A lone tryptophan, in a loop near the N-terminus, marks this site on an IS204/IS1001/IS1096/IS1165 transposase DDE domain-containing protein from Prevotellaceae. The sequence used may be just one domain of it.

Target: MGHAQDWLLFEDNIGESLSIDETCLSSGEVYTFLTNKAGKGRKGTLVAVVKGTKAEDVIQVLKKIDLSKRNTVKEITLDLSSSMMRIARSVFPKALITNDRFRPIAHFAG

The binder was a 121-residue nanobody, which started as: QVQLQESGGGLVQPGGSLRLSCAASGFTFSPLLGSWVRQAPGEGREWVSSIILETGKTYYADSVKGRFTIARDNVKNTLYLLMDSLKSDDTAVYYCARHRLIEEVGGIAYWGQGTQVTVSS

Computed backbone of the complex, before any changes:
Amino acid sequence: MGHAQDWLLFEDNIGESLSIDETCLSSGEVYTFLTNKAGKGRKGTLVAVVKGTKAEDVIQVLKKIDLSKRNTVKEITLDLSSSMMRIARSVFPKALITNDRFRPIAHFAG
Amino acid sequence: QVQLQESGGGLVQPGGSLRLSCAASGFTFSPLLGSWVRQAPGEGREWVSSIILETGKTYYADSVKGRFTIARDNVKNTLYLLMDSLKSDDTAVYYCARHRLIEEVGGIAYWGQGTQVTVSS
């Protein structure tokens, strides 16, 4: 269990339905967020945070999660992105990919 | 030097409320996330809640959803955890953290010293 897994990889928070999103800060830095959608209310449970959006980099980090946990994921929701699709297919081989093509900016306001 | 100081812990009855604070100083960069993590005696650390400091977007563990609220005050550089409907299972030392992501290294956390929360009948 490495340093990234203690708070940037919260693998015990994994569940059957996850979402992959990007957050862009005012500095121009972009981060990939993996959240568990199954929870009370509208607040998601954080599973992982990775700096950047390159598929190879994100996959390398997310594959530190044990495969038995990754295999429990049944559905991944993501916005239109070939990079996010590649991440989902590589990391969560048993998950169906659902395209959430229309999400208002309100999701960024938290 | 980065310093984080937690406060607001104490002894409370089940169903009670507490407000934890975590004042931060000494940062030469803008951390991405603030978090609360707790550790009960003889157990590993349990992530409780995080907030994206710039945007205010919040995340909670299932065990605390609907009862705990994370907040931040970027002017005071302070992170809060408002705890309602406390249960004996919430008894732990609560640590605050600020997180920085460095592409080639991964995540770096800066931790406080912790504040004890005890929920007993």

All structures and binding effects here were computed, and none is an experimental result. Numbering runs sequentially along each chain, with no antibody scheme. Mutations are always in the binder, and the parent sequence is the best design going into a round.

Predicted affinity for the L33Y/S50D/T55Q variant went down sharply in round 1. Leu33 in CDR1 and Ser50 in CDR2 had both grazed the target's Leu46, while Thr55 had no steady contact. The variant could not be placed reliably. Extra bulk or a charge beside that hydrophobic surface may have been responsible, and the starting sequence was kept.

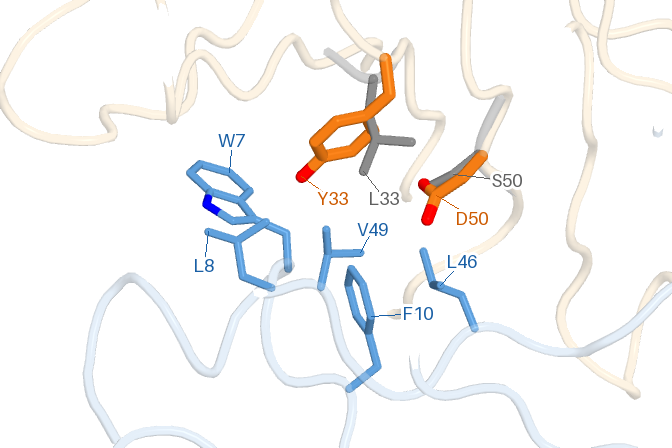
L33Y/S50D laid onto the earlier pose, with old side chains gray, new ones orange and target residues, including Leu46 and Val49, blue. Only one of the repeated predictions is pictured each time, with dashes for its possible hydrogen bonds; the text follows the consensus of the predictions, so the two can differ.

Round 2 set E103R/G106H against the parent sequence, and the predicted advantage went to the variant. In CDR3, Glu103 had sat near the target's like-charged Asp57, whereas Arg103 only brushed target Lys51. His106 found no steady partner, but binder Glu104 and Val105 gained packing against target Asp57 and Val61, respectively. Relief of repulsion is a plausible reason, though neither mutation was isolated. Both were carried forward.

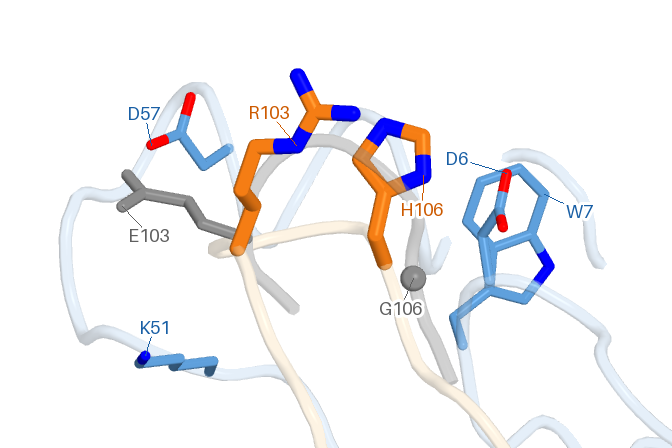
E103R/G106H with target Asp6, Trp7, Lys51 and Asp57.

Scoring of L32W/G107L in round 3 placed it far below the parent sequence for predicted binding. Leu32 in CDR1 had rested against target Tyr31 and Leu25, and Gly107 in CDR3 had skimmed target Gln5. No credible pose emerged, perhaps because one or both larger side chains lacked room.

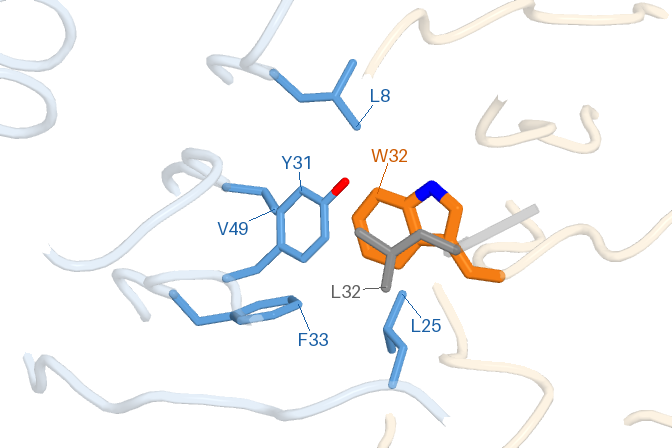
L32W with target Leu25, Tyr31 and Phe33.

For I52V/Y59T, in round 4, the model expected binding to fall steeply. Both CDR2 residues had leaned on the target's Phe33, with Tyr59 also covering its Thr35 and Leu46. Shortening them together probably left that strand surface poorly covered, although there was no dependable complex to inspect. The pair was dropped.

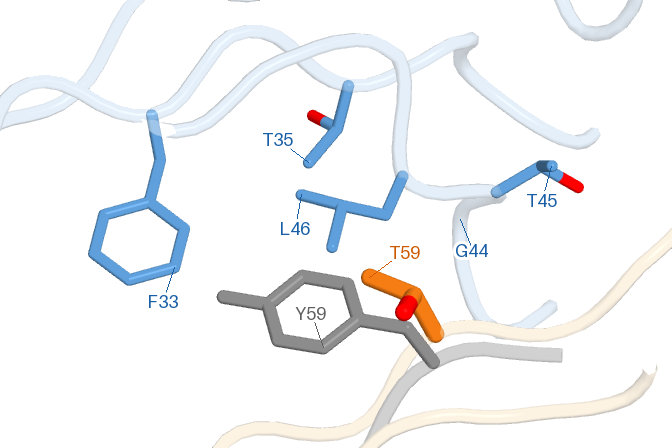
Y59T with target Phe33, Thr35 and Leu46.

Predicted affinity for the E104L variant went up in round 5. Glu104 in CDR3 had lain against target Lys51 and Asp57, putting two carboxylates close together. Leu104 only grazed target Leu8, so removing the charge seems a likelier explanation than new hydrophobic packing. The pose also shifted: binder Arg100 formed a salt bridge with target Glu29, and Val105 left target Val61. This became the parent sequence.

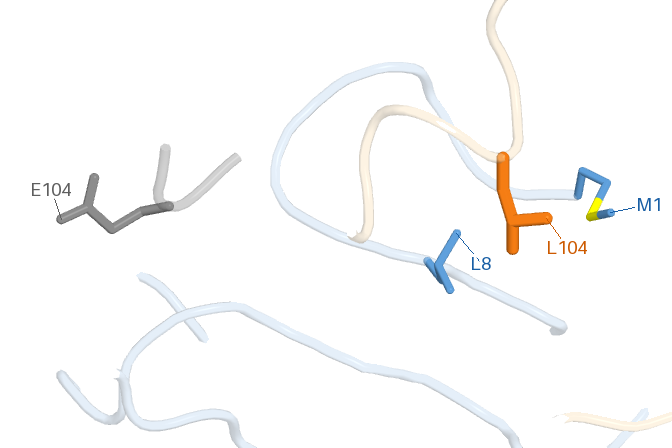
E104L with target Met1 and Leu8, the old binder laid onto the new pose.

In round 6, V105K/H106G/A109T versus the parent sequence came out in the variant's favor for predicted binding. Val105 and Ala109 had lacked steady contacts, but in another shifted pose the Lys105 backbone hydrogen-bonded to target Gln5, and Thr109 paired backbone to backbone with target Ala4. His106 had rested on that alanine, while Gly106 lightly touched target Asp6 and Trp7.

Binder Leu104 now met target Asp57, while the Arg100 salt bridge and the contact of Leu32 with target Leu25 were lost. CDR3 probably benefited from lying along the target's N-terminal strand, though no single mutation can take the credit. All three were kept.

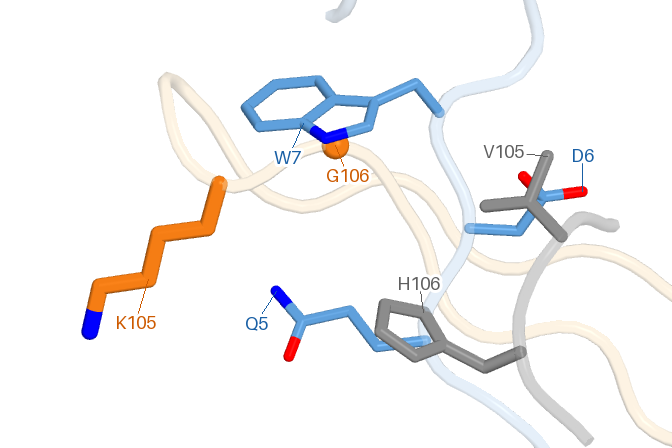
V105K/H106G with target Gln5, Asp6 and Trp7, the old binder laid onto the new pose.

Y59G/L101V scored far below the parent sequence in the round 7 prediction. Tyr59 had covered target Phe33, Thr35 and Leu46, and Leu101 in CDR3 had nestled among target Leu8, Tyr31, Val49 and Val50. The model found no convincing complex, plausibly because two largely hydrophobic patches lost packing at once.

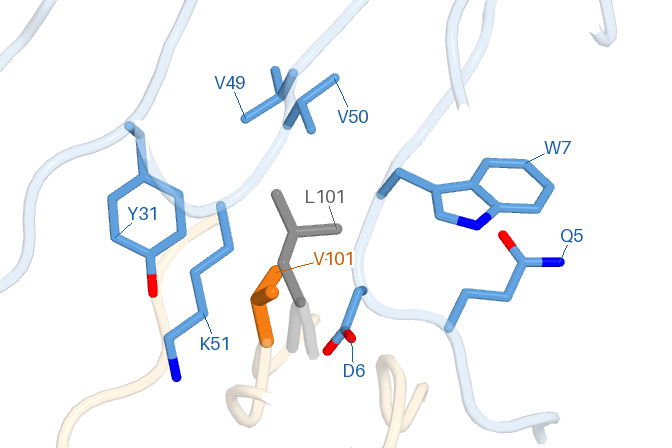
L101V with target Tyr31, Val49 and Val50.

For Y59V/I108Y, in round 8, binding was expected to drop heavily. Valine lacks the reach that Tyr59 had across the target's Phe33 patch, and tyrosine added bulk where Ile108 in CDR3 had met target His3. With no reliable pose, either could have been the cause, and neither was kept.

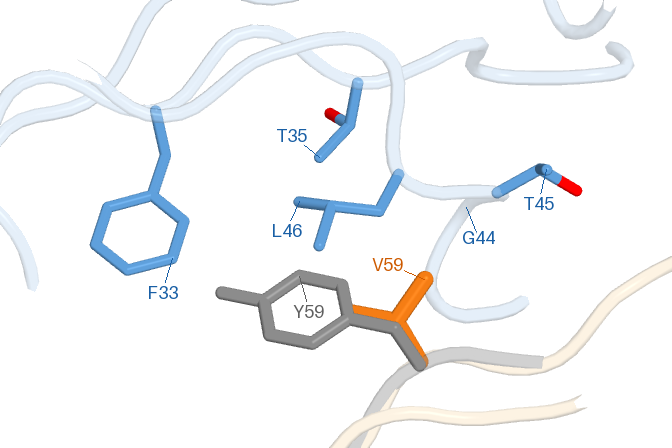
Y59V laid onto the earlier pose, with target Phe33, Thr35 and Leu46.

Predicted affinity for Y59V/H99L/G107Y went far down in round 9. Besides removing the Tyr59 ring, this changed two CDR3 residues: His99, which had lain against target Leu8, and Gly107, which had shared a backbone hydrogen bond with target Asp6. The variant had no trustworthy pose, and the three effects could not be separated.

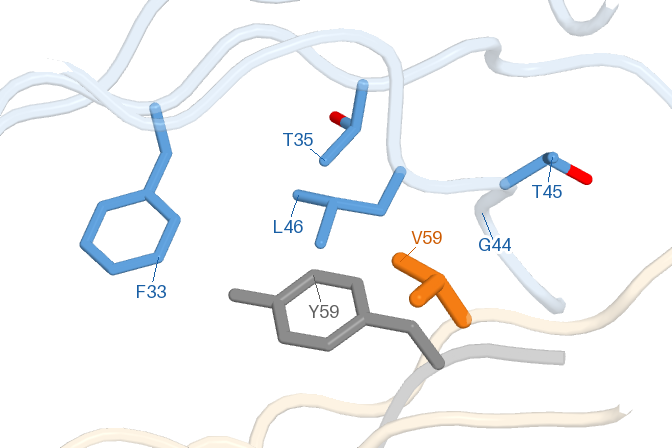
Y59V with target Phe33, Thr35, Gly44 and Leu46.

Round 10 compared G107L alone with the parent sequence, and the parent held a large predicted advantage. Leu107 packed against target Gln5 and Leu8, but its backbone hydrogen bond moved from target Asp6 to Gln5. Binder Leu101 lost target Leu8, Val49 and Val50. It gained target Lys51, and binder Leu32 regained target Leu25, apparently too little to compensate. I would infer that the new leucine pushed a more valuable one out of place.

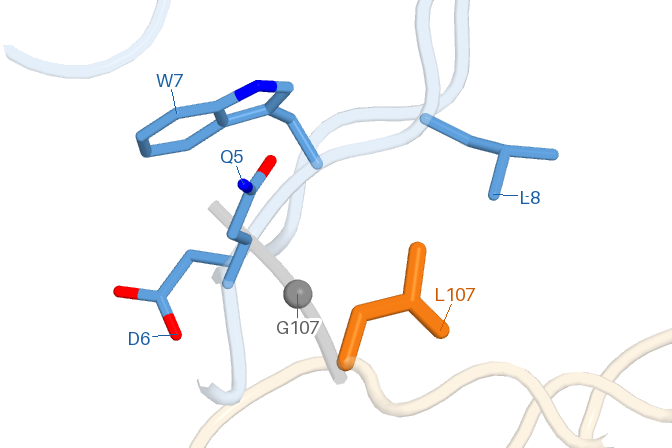
G107L with target Gln5, Asp6, Trp7 and Leu8.

Scoring of K57R/G107A in round 11 put its predicted binding above that of the parent sequence. Ala107 kept glycine's backbone bond to target Asp6 and added packing against target Leu8, while binder Leu32 recovered target Leu25. In CDR2, Lys57 had lacked a steady partner, and Arg57 just reached target Asp21. A methyl group may have filled a space too small for leucine, but the arginine could also have contributed. Both went forward.

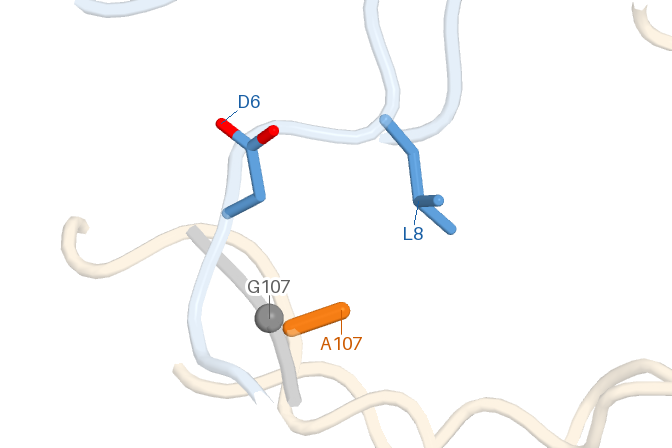
G107A with target Asp6 and Leu8.

For G106S, in round 12, the model expected binding to fall. Ser106 sat against target Gln5 and Asp6, where glycine had made only glancing contact with the target. Over in CDR1, however, Leu32 lost target Leu25 and Leu33 lost target Phe33. The local gain may have cost a better fit elsewhere, so glycine stayed.

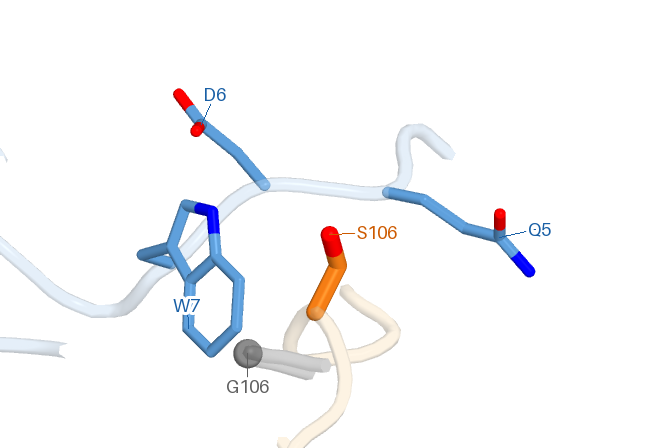
G106S with target Gln5, Asp6 and Trp7.

Predicted affinity for L32F/E54R dropped sharply in round 13. Leu32 had fitted against target Leu25, Tyr31 and Phe33, and Glu54 in CDR2 had hydrogen-bonded to both the backbone and side chain of target Ser26. Arginine cannot replace a carboxylate as an acceptor, and phenylalanine may have been too bulky, but no dependable pose was available to check either idea.

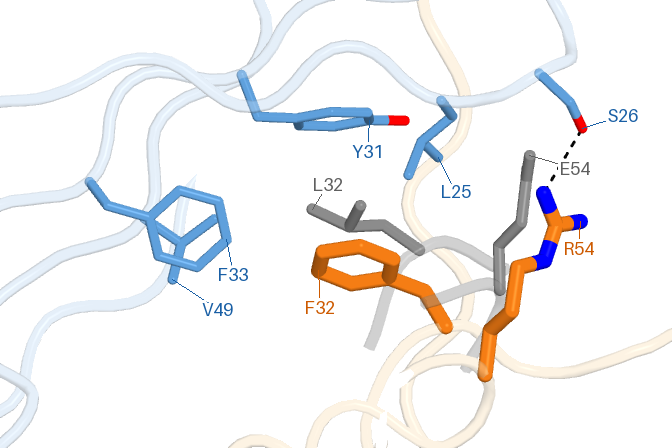
L32F/E54R with target Leu25, Ser26, Tyr31 and Phe33.

With T58Y/I102Y/T109M against the parent sequence in round 14, the prediction strongly favored the parent. Thr58 in CDR2 and Ile102 in CDR3 had only brushed target Lys43 and Lys51, respectively, and Thr109 had held target Ala4 through its backbone. The variant could not be placed with confidence, and those contacts do not explain why.

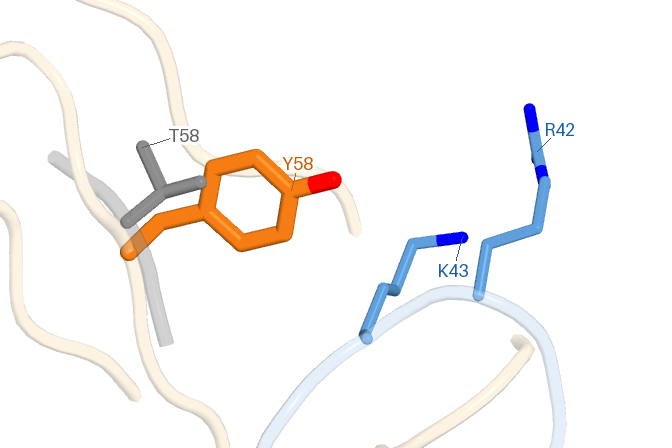
T58Y with target Arg42 and Lys43.

The computed ranking of L101K/R103K/L104V in round 15 was far below the parent sequence. Leu101 had occupied the hydrophobic patch around target Val49, while Arg103 by now formed a salt bridge with target Asp57, which Leu104 also touched. No reliable complex emerged. The cost of burying a lysine at 101 is my main suspect, though it was not tested alone.

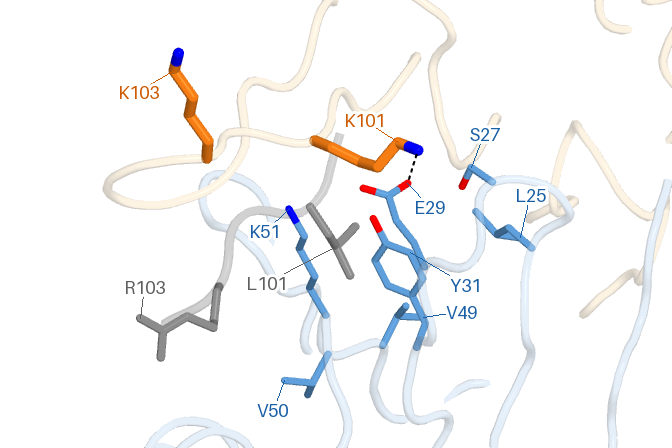
L101K/R103K with target Tyr31, Val49, Val50 and Lys51.

For L104G/A107S/I108Q, in round 16, modelled binding fell. Ser107 preserved alanine's contacts and added a hydrogen bond to the backbone of target Asp6. But Gly104 gave up the packing against target Asp57, Gln108 lost target His3, and the binder's Arg103 salt bridge disappeared. Those losses probably outweighed the extra bond, and the parent sequence stood.

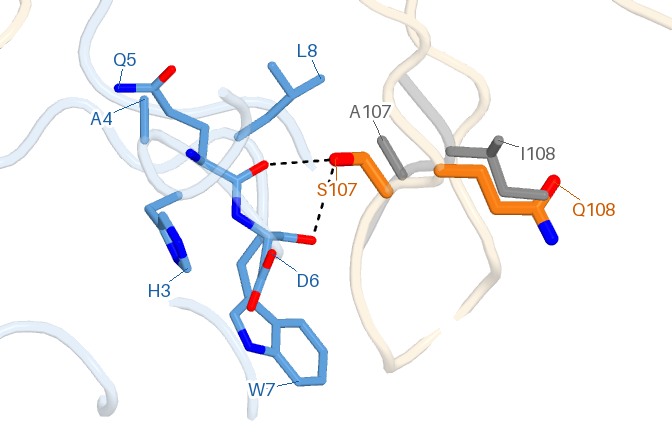
A107S/I108Q with target His3, Asp6 and Leu8.

Predicted affinity for Y59L/I102D/A107Y went down steeply in round 17. The mutations removed the ring lying on target Phe33, put an acid at a position that had grazed target Lys51, and set a large ring where alanine had met target Leu8. Lost packing at 59 and crowding at 107 would fit the earlier rounds, but there was no credible pose to confirm them.

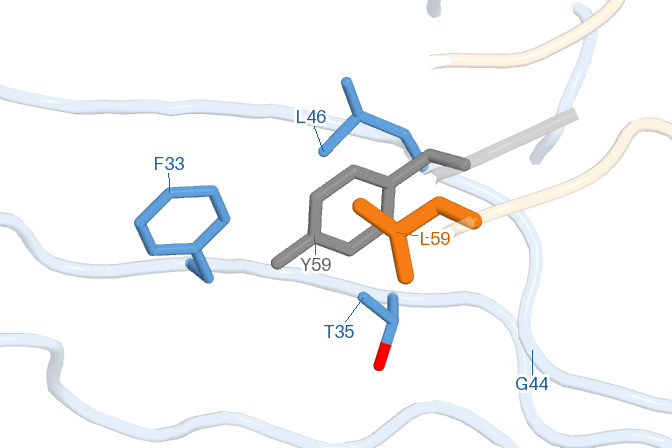
Y59L with target Phe33, Thr35 and Leu46.

The best design overall was the round 11 variant, which ranked far above the start in predicted binding and had a confidently modelled interface. It carried K57R/E103R/E104L/V105K/G107A/A109T, with position 106 back at glycine.

Final sequence: QVQLQESGGGLVQPGGSLRLSCAASGFTFSPLLGSWVRQAPGEGREWVSSIILETGRTYYADSVKGRFTIARDNVKNTLYLLMDSLKSDDTAVYYCARHRLIRLKGAITYWGQGTQVTVSS

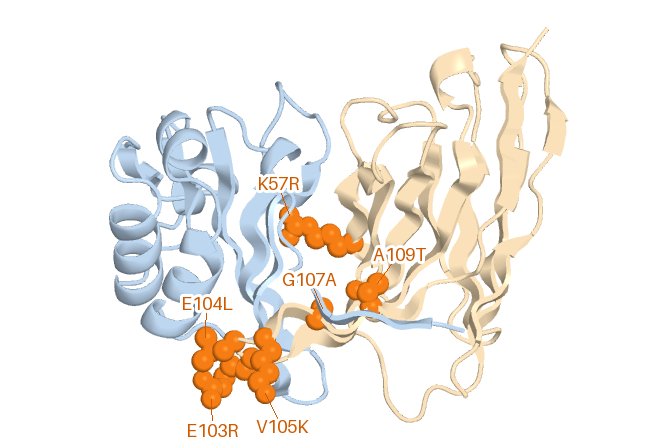
The final complex, with the target pale blue, the binder pale orange and side chains that differ from the start as orange spheres.

Against this target, the predictions favored hydrophobic cover for the strands: binder Leu32, Leu33, Ile52 and Tyr59 around target Phe33, and Leu101 among target Leu8, Tyr31 and Val49. Glu54 supplied an acceptor for target Ser26. The binder's framework residues Trp47, Tyr60, Asp62 and Lys65 held the target's Lys43 to Leu46 stretch, though they were never varied.

They also favored a CDR3 whose backbone paired with the target's N-terminal strand, with glycine at 106 in that pose, a small residue such as alanine at 107 and isoleucine at 108. Near target Asp57, the preferred combination was arginine at 103 and leucine at 104. The clearest things to avoid were an acid beside that aspartate and bulk at 107. Every variant that enlarged Leu32 or replaced Tyr59 or Leu101 was also predicted to bind far worse, although always in company with other mutations.